The chemical problem at this site on uridine phosphorylase from Bacteroides pyogenes was one of mixed demands. A binder had to satisfy the backbone hydrogen-bonding groups of an open strand edge, cover the hydrophobic side chains beside it, and accommodate both acidic and basic residues around the rim.

The target sequence was: MPQNYIAMKKYFPSSELIINEDGSVFHLHLKPEMLADKVILVGDPGRVALVASHFENKECEVESREFKTITGTYKGKRITVVSTGIGCDNIDIVVNELDALANIDFGTREEKENFRQLELVRIGTCGGCNPTLR

The starting design, a 78-residue minibinder, was: PEKYEVEAVEYDDDGKKRPVTVSVEVLDEDEDIVLLETEDEDLEFLANVPPARNLRIVIFKKKIRGIKLYTFIIFYSN

Backbone model:
Amino acid sequence: MPQNYIAMKKYFPSSELIINEDGSVFHLHLKPEMLADKVILVGDPGRVALVASHFENKECEVESREFKTITGTYKGKRITVVSTGIGCDNIDIVVNELDALANIDFGTREEKENFRQLELVRIGTCGGCNPTLR
Amino acid sequence: PEKYEVEAVEYDDDGKKRPVTVSVEVLDEDEDIVLLETEDEDLEFLANVPPARNLRIVIFKKKIRGIKLYTFIIFYSN
Repeated sequence: MPQNYIAMKKYFPSSELIINEDGSVFHLHLKPEMLADKVILVGDPGRVALVASHFENKECEVESREFKTITGTYKGKRITVVSTGIGCDNIDIVVNELDALANIDFGTREEKENFRQLELVRIGTCGGCNPTLR
Repeated sequence: PEKYEVEAVEYDDDGKKRPVTVSVEVLDEDEDIVLLETEDEDLEFLANVPPARNLRIVIFKKKIRGIKLYTFIIFYSN
């Protein structure tokens, strides 16, 4: 029986990574060039627009269902803001697709030799945290 | 612009915690937009959070392949 070789890089078939015909990831509809290295994750599309209203300029804006993305500049730094929607499954979808955009070569479907240094900041808020009702 | 500091607790991937200071700069009081900055990681980002001195912040730091993921859970009272 043939032995498995030591894999140098992981390969991502279409069953693990869906790339749309236009080269974008399945849920977010983002292409690799649209993604900044600094990313802010917010809960809903309205918060994306609100945060991005403070950008100096906007280089792209994409919206697909609950996933809205704006990439622009703030204080000379390139920033992407993305809405995740609600729930743990949605957050996993977003993080997995951002990882693919940054660290998988979409032409070969292999992990890049050098990973981008993505910094994702997810913000959750809990207002009016009261004692548990009895 | 109004700027102040709040105390936060950061948890790393191993569950080890440490105190950190988060600087808050108020950018838009009407829309609740602040600039948050951490001293250790040089993180600086916009957030839609009410500017309040009684904020309590818990930070979960996680590394996934080449991604640094920071989850800020921000508690505020009415």

Every structure and outcome here was computed, and none was confirmed by experiment. Each candidate carried one binder mutation and was compared with the current lead, meaning the best design up to that point.

### Candidate 1: K63E

K63E was computed to be favorable, and this candidate became the current lead. Neither lysine nor glutamate at this position in binder strand 5 kept up a contact with the target. The charge reversal may have suited the binder's own surface, but the contacts offered no explanation.

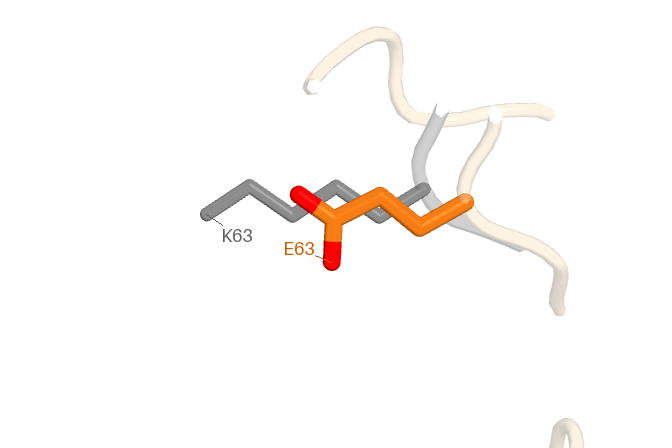
K63E is shown with the old side chain in gray and the new one in orange, with no target residue (blue in close-ups) near enough to draw. Here and below, any dashes link polar atoms that lie close in one sampled model; some don't hold up in repeat predictions, and the text doesn't count them.

### Candidate 2: F72K

F72K was predicted to be severely damaging. In binder strand 6, F72 had rested against target V121 and formed backbone hydrogen bonds with target R122 and G124. The lysine variant could not be placed reliably on the target, plausibly because it put a charge on a hydrophobic face.

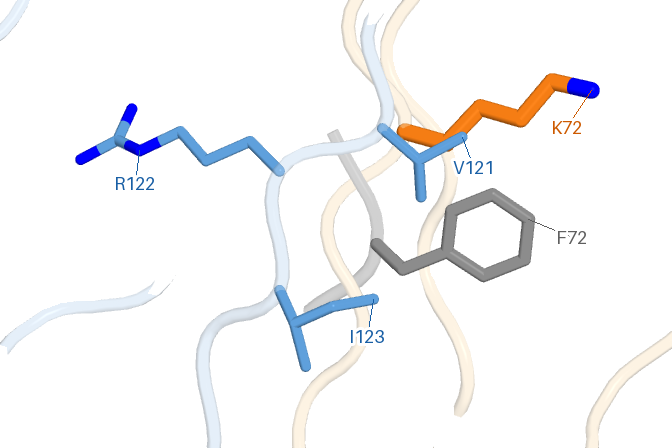
The F72K variant is laid onto the earlier design's pose, beside target V121, R122 and I123.

### Candidate 3: L69M

Predicted affinity was much lower with L69M. The strand 6 leucine had touched target L120, while methionine also reached target V95 and R122, and binder Y70 lost its packing against target E119. The longer, more flexible side chain may have disturbed its neighbors despite its wider reach.

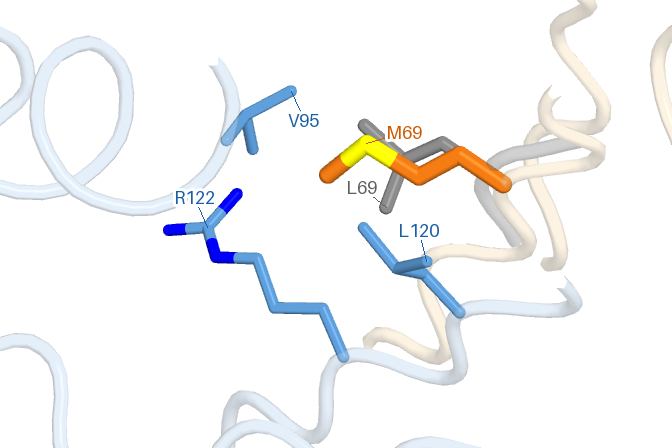
L69M is shown with target V95, L120 and R122.

### Candidate 4: E44D

E44D, in binder strand 4, was computed to be unfavorable. Glutamate had formed salt bridges with target K75 and K77, whereas aspartate kept only K77, and binder Y70 came away from target E119. With the charge unchanged, shorter reach was the likely problem.

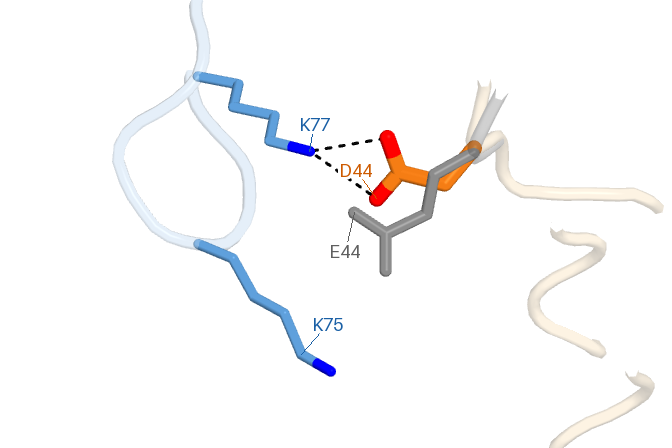
E44D appears beside target K75 and K77.

### Candidate 5: R56K

R56K was predicted to be harmful. Arginine in binder strand 5 had lain against target P131, but lysine found no lasting contact. Positive charge alone apparently could not replace the longer side chain and its flat guanidinium group.

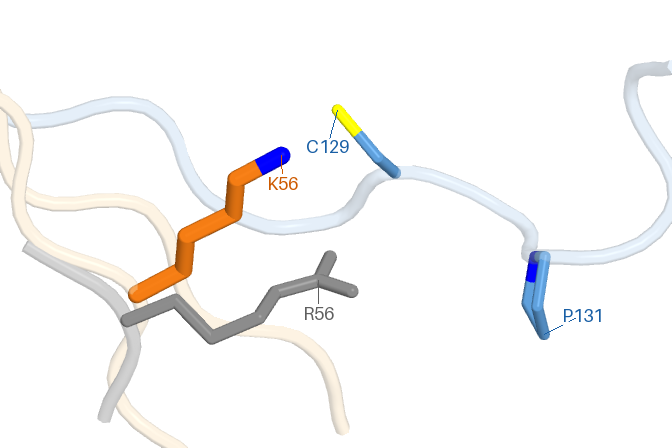
R56K is drawn with target C129 and P131.

### Candidate 6: V49N

V49N was computed to be strongly unfavorable. This strand 4 valine had only grazed target T125, and asparagine made no consistent contact. Among other shifts, target K75 traded its salt bridge from binder E44 to E25, and binder I33 left target H54. Asparagine favors strands less than valine does, so the sheet may have been unsettled.

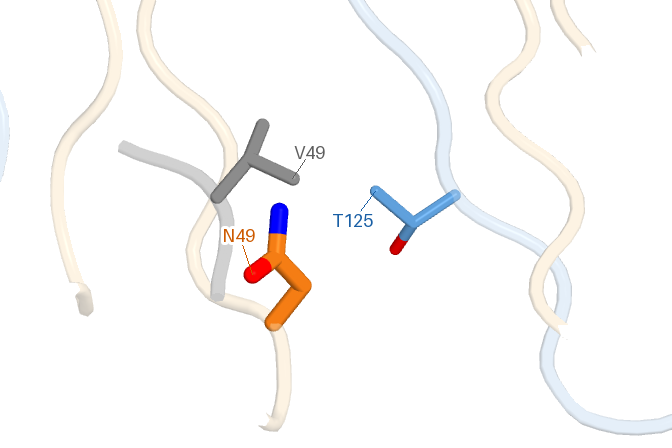
V49N is shown near target T125.

### Candidate 7: L36I

Predicted affinity was higher with L36I, which joined K63E in the current lead. Neither residue at this strand 3 position engaged the target steadily, so direct contacts did not explain the gain. One possibility was that β-branched isoleucine better supported the binder's sheet.

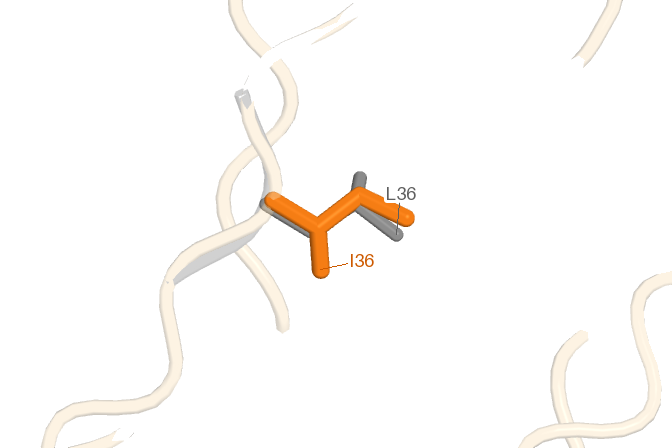
L36I is shown with no target residue close enough to draw.

### Candidate 8: F72Y

F72Y was predicted to be very harmful. Tyrosine kept the packing against target V121 and the backbone bonds to target R122 and G124, and contacts even appeared elsewhere, leaving the loss unexplained. Taken with F72K, it suggested that this spot disfavored polar groups, even an added hydroxyl.

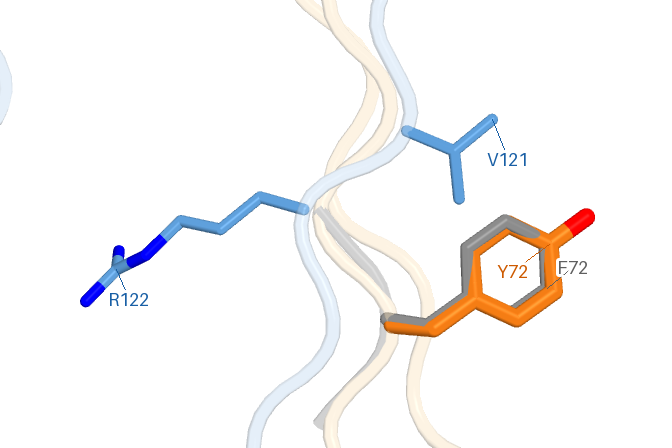
F72Y appears with target V121 and R122.

### Candidate 9: G66A

G66A was computed to be unfavorable. Glycine, in the loop before binder strand 6, had brushed target Q117 and L118. Alanine gained packing against target F115 and a backbone hydrogen bond with target L118, so the contacts did not account for the result. The loop may have needed a backbone shape that glycine adopts more easily.

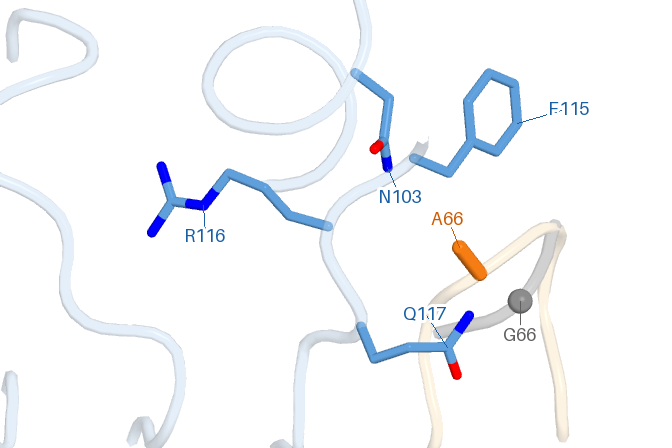
G66A is shown among target N103, F115, R116 and Q117.

### Candidate 10: R56D

With R56D, predicted affinity was far lower. In the current lead, arginine hydrogen-bonded to the backbone of target P131, while aspartate only skimmed target N130. Binder R65 also lost its packing against target F115. A short carboxylate cannot donate that hydrogen bond, which probably contributed.

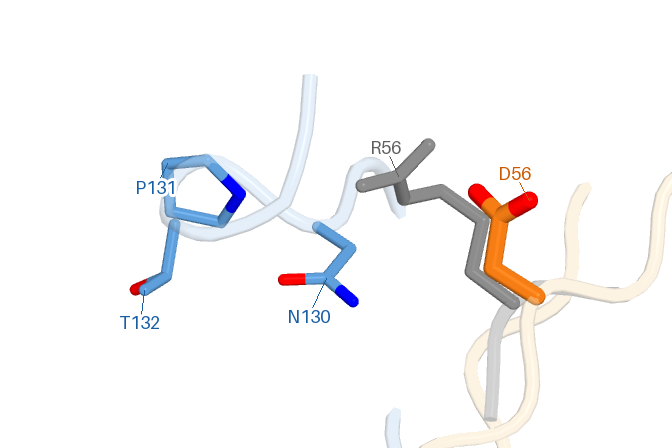
R56D is drawn beside target N130, P131 and T132.

### Candidate 11: E44S

E44S was predicted to be highly damaging. Glutamate's salt bridge with target K75 gave way to a glancing contact with target K77, and binder L43 separated from target E119. Serine seemed to lack both the charge and the length for this basic patch.

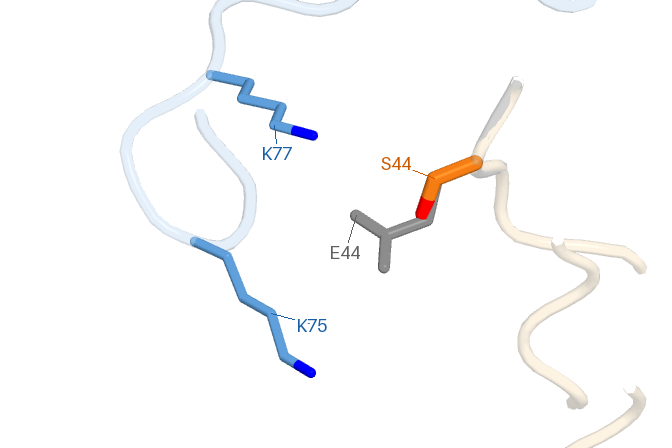
E44S is shown with target K75 and K77.

### Candidate 12: R56A

R56A was computed to be unfavorable. The hydrogen bond to the backbone of target P131 disappeared, and alanine scarcely reached that residue. The penalty was milder than for aspartate, suggesting that an acid here cost more than simply losing the arginine.

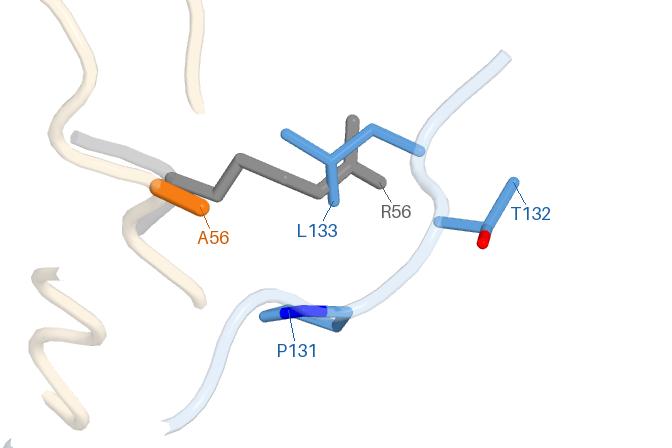
R56A appears near target P131, T132 and L133.

### Candidate 13: A47I

Predicted affinity was sharply lower for A47I. Both residues sat against target I123 from binder strand 4, but with isoleucine, binder F45 lost its own contact there. Binder D28 also left target H54, and binder E25 replaced E44 at target K75. The extra bulk probably wedged apart a snug region.

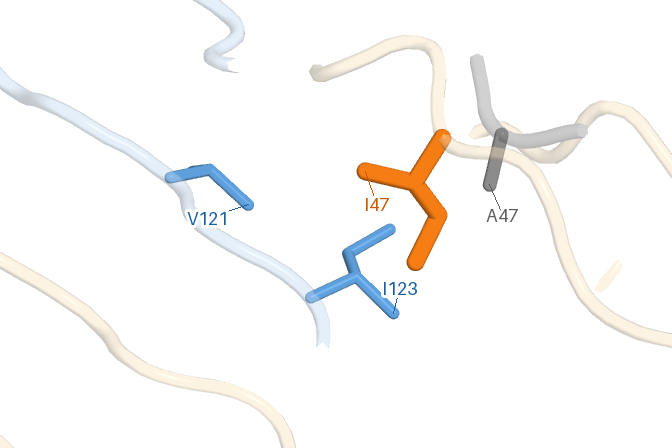
A47I is shown against target V121 and I123.

### Candidate 14: R56K

R56K, now in the lead carrying L36I, was predicted to be damaging. Lysine packed against target P131 this time but lacked arginine's hydrogen bond to its backbone, and binder L35 lost contact with target Y74. Merely touching the proline was apparently not enough.

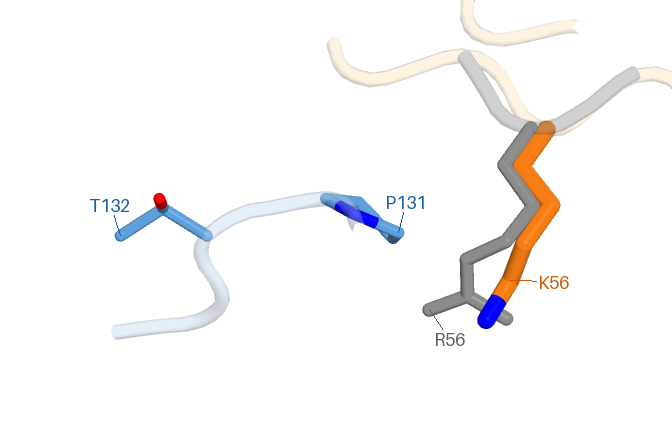
R56K is drawn with target P131 and T132.

### Candidate 15: R65N

R65N was computed to be very unfavorable. This loop arginine had formed salt bridges with target D99 and E111 while leaning on target D99 and F115. Asparagine held none of these, and the backbone bond between binder K68 and target L118 also went. Arginine likely helped anchor that end of the paired strands.

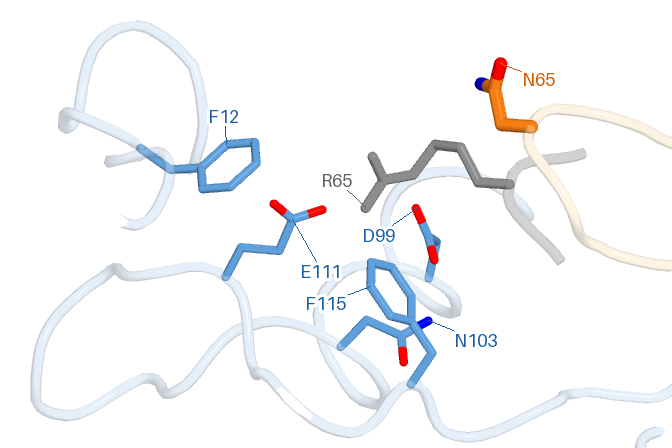
R65N is shown with target F12, D99, N103, E111 and F115.

### Candidate 16: N48L

N48L was predicted to be strongly harmful. The strand 4 asparagine had hydrogen-bonded to target R47 through both side chain and backbone. Leucine instead lay against target R47 and L50, and that nonpolar contact seemed a poor substitute.

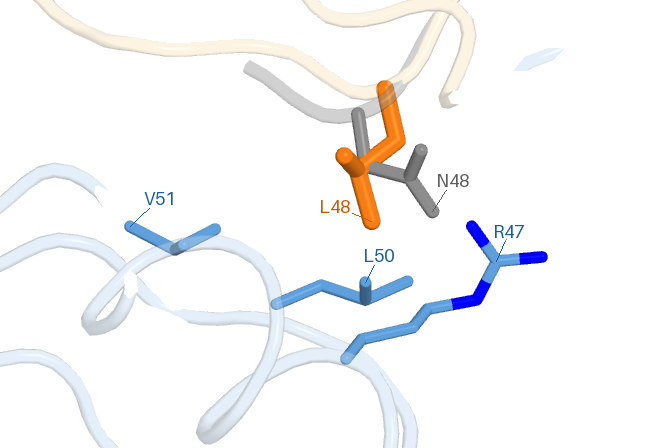
N48L appears beside target R47, L50 and V51.

### Candidate 17: L27D

Predicted affinity was much lower after L27D. The strand 2 leucine had lightly touched target H54 and Y74, and aspartate kept only the faint H54 contact. Binder D28, E44 and N48 all lost interactions, so a charge here may have disturbed the sheet that positioned them.

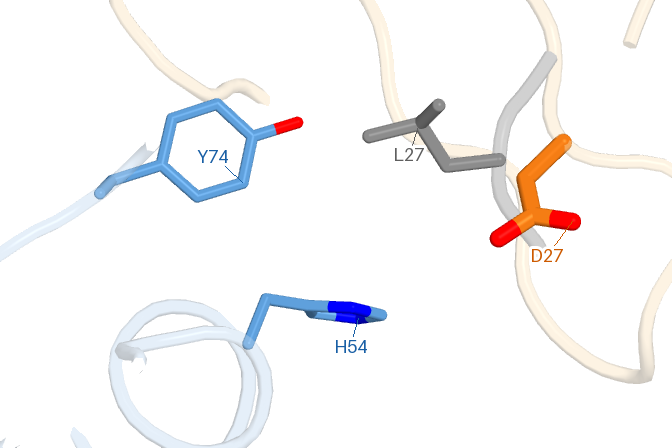
L27D is shown near target H54 and Y74.

### Candidate 18: E44D

E44D, repeated with L36I present, was computed to be highly unfavorable. The salt bridge moved from target K75 to K77, while binder D28, L43 and L46 lost packing against target H54, E119 and F55, respectively. As before, aspartate appeared too short to hold K75.

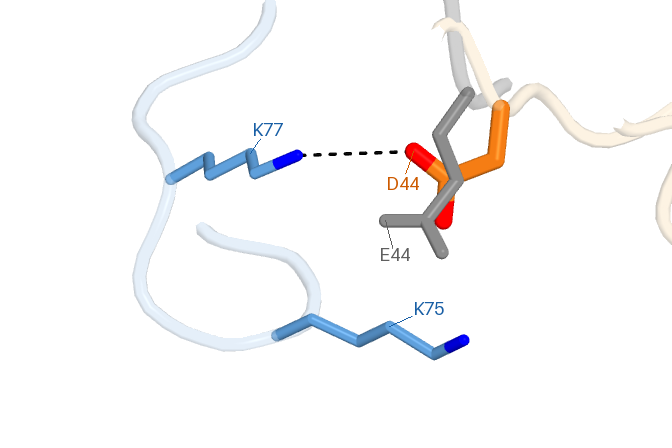
E44D is drawn with target K75 and K77.

### Candidate 19: N48S

N48S was predicted to be severely damaging. Serine retained a side-chain hydrogen bond to target R47, but the bond from its backbone was gone, as was binder D28's contact with target H54. Together with N48L, this suggested that asparagine's geometry mattered as well as its polarity.

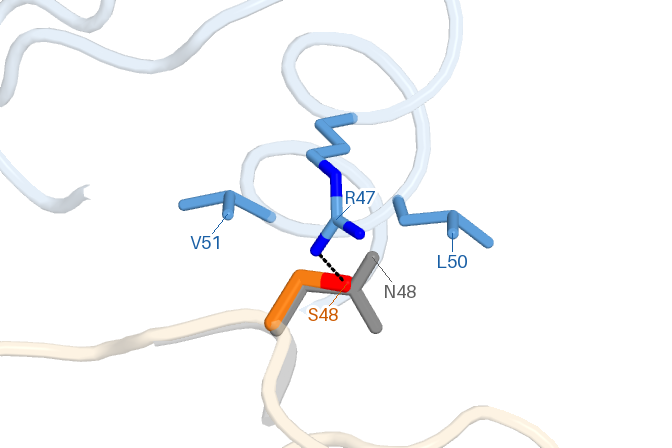
N48S is shown with target R47, L50 and V51.

### The resulting design

The best design overall was candidate 7, carrying K63E and L36I, and its predicted affinity was much higher than that of the start.

Its sequence was: PEKYEVEAVEYDDDGKKRPVTVSVEVLDEDEDIVLIETEDEDLEFLANVPPARNLRIVIFKKEIRGIKLYTFIIFYSN

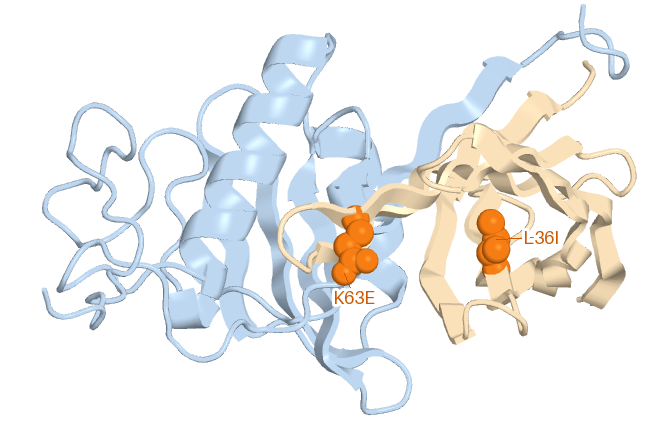
The final complex shows the target in pale blue and the binder in pale orange, with the K63E and L36I side chains as orange spheres.

The predictions favored a binder whose strand 6 paired with the target's edge from L118 to G128, through the backbones of binder K68, Y70, F72, I74 and Y76. Beside it, they favored hydrophobic side chains: binder F45 and F72 around target V121, binder L46 against target V51, F55 and Y74, and binder I67 and L69 on target L120. Small residues were preferred at binder A47 and G66.

Around the rim, the predictions favored polar residues of particular length and shape: binder E44 for target K75, binder R65 for target D99 and E111, binder N48 for target R47, and binder R56 for the backbone of target P131. They argued against shortening those side chains, adding polarity at binder position 72, crowding position 47, or making the supporting L27 and V49 polar. The only predicted gains came from positions without steady target contact, with the interface residues left as they were.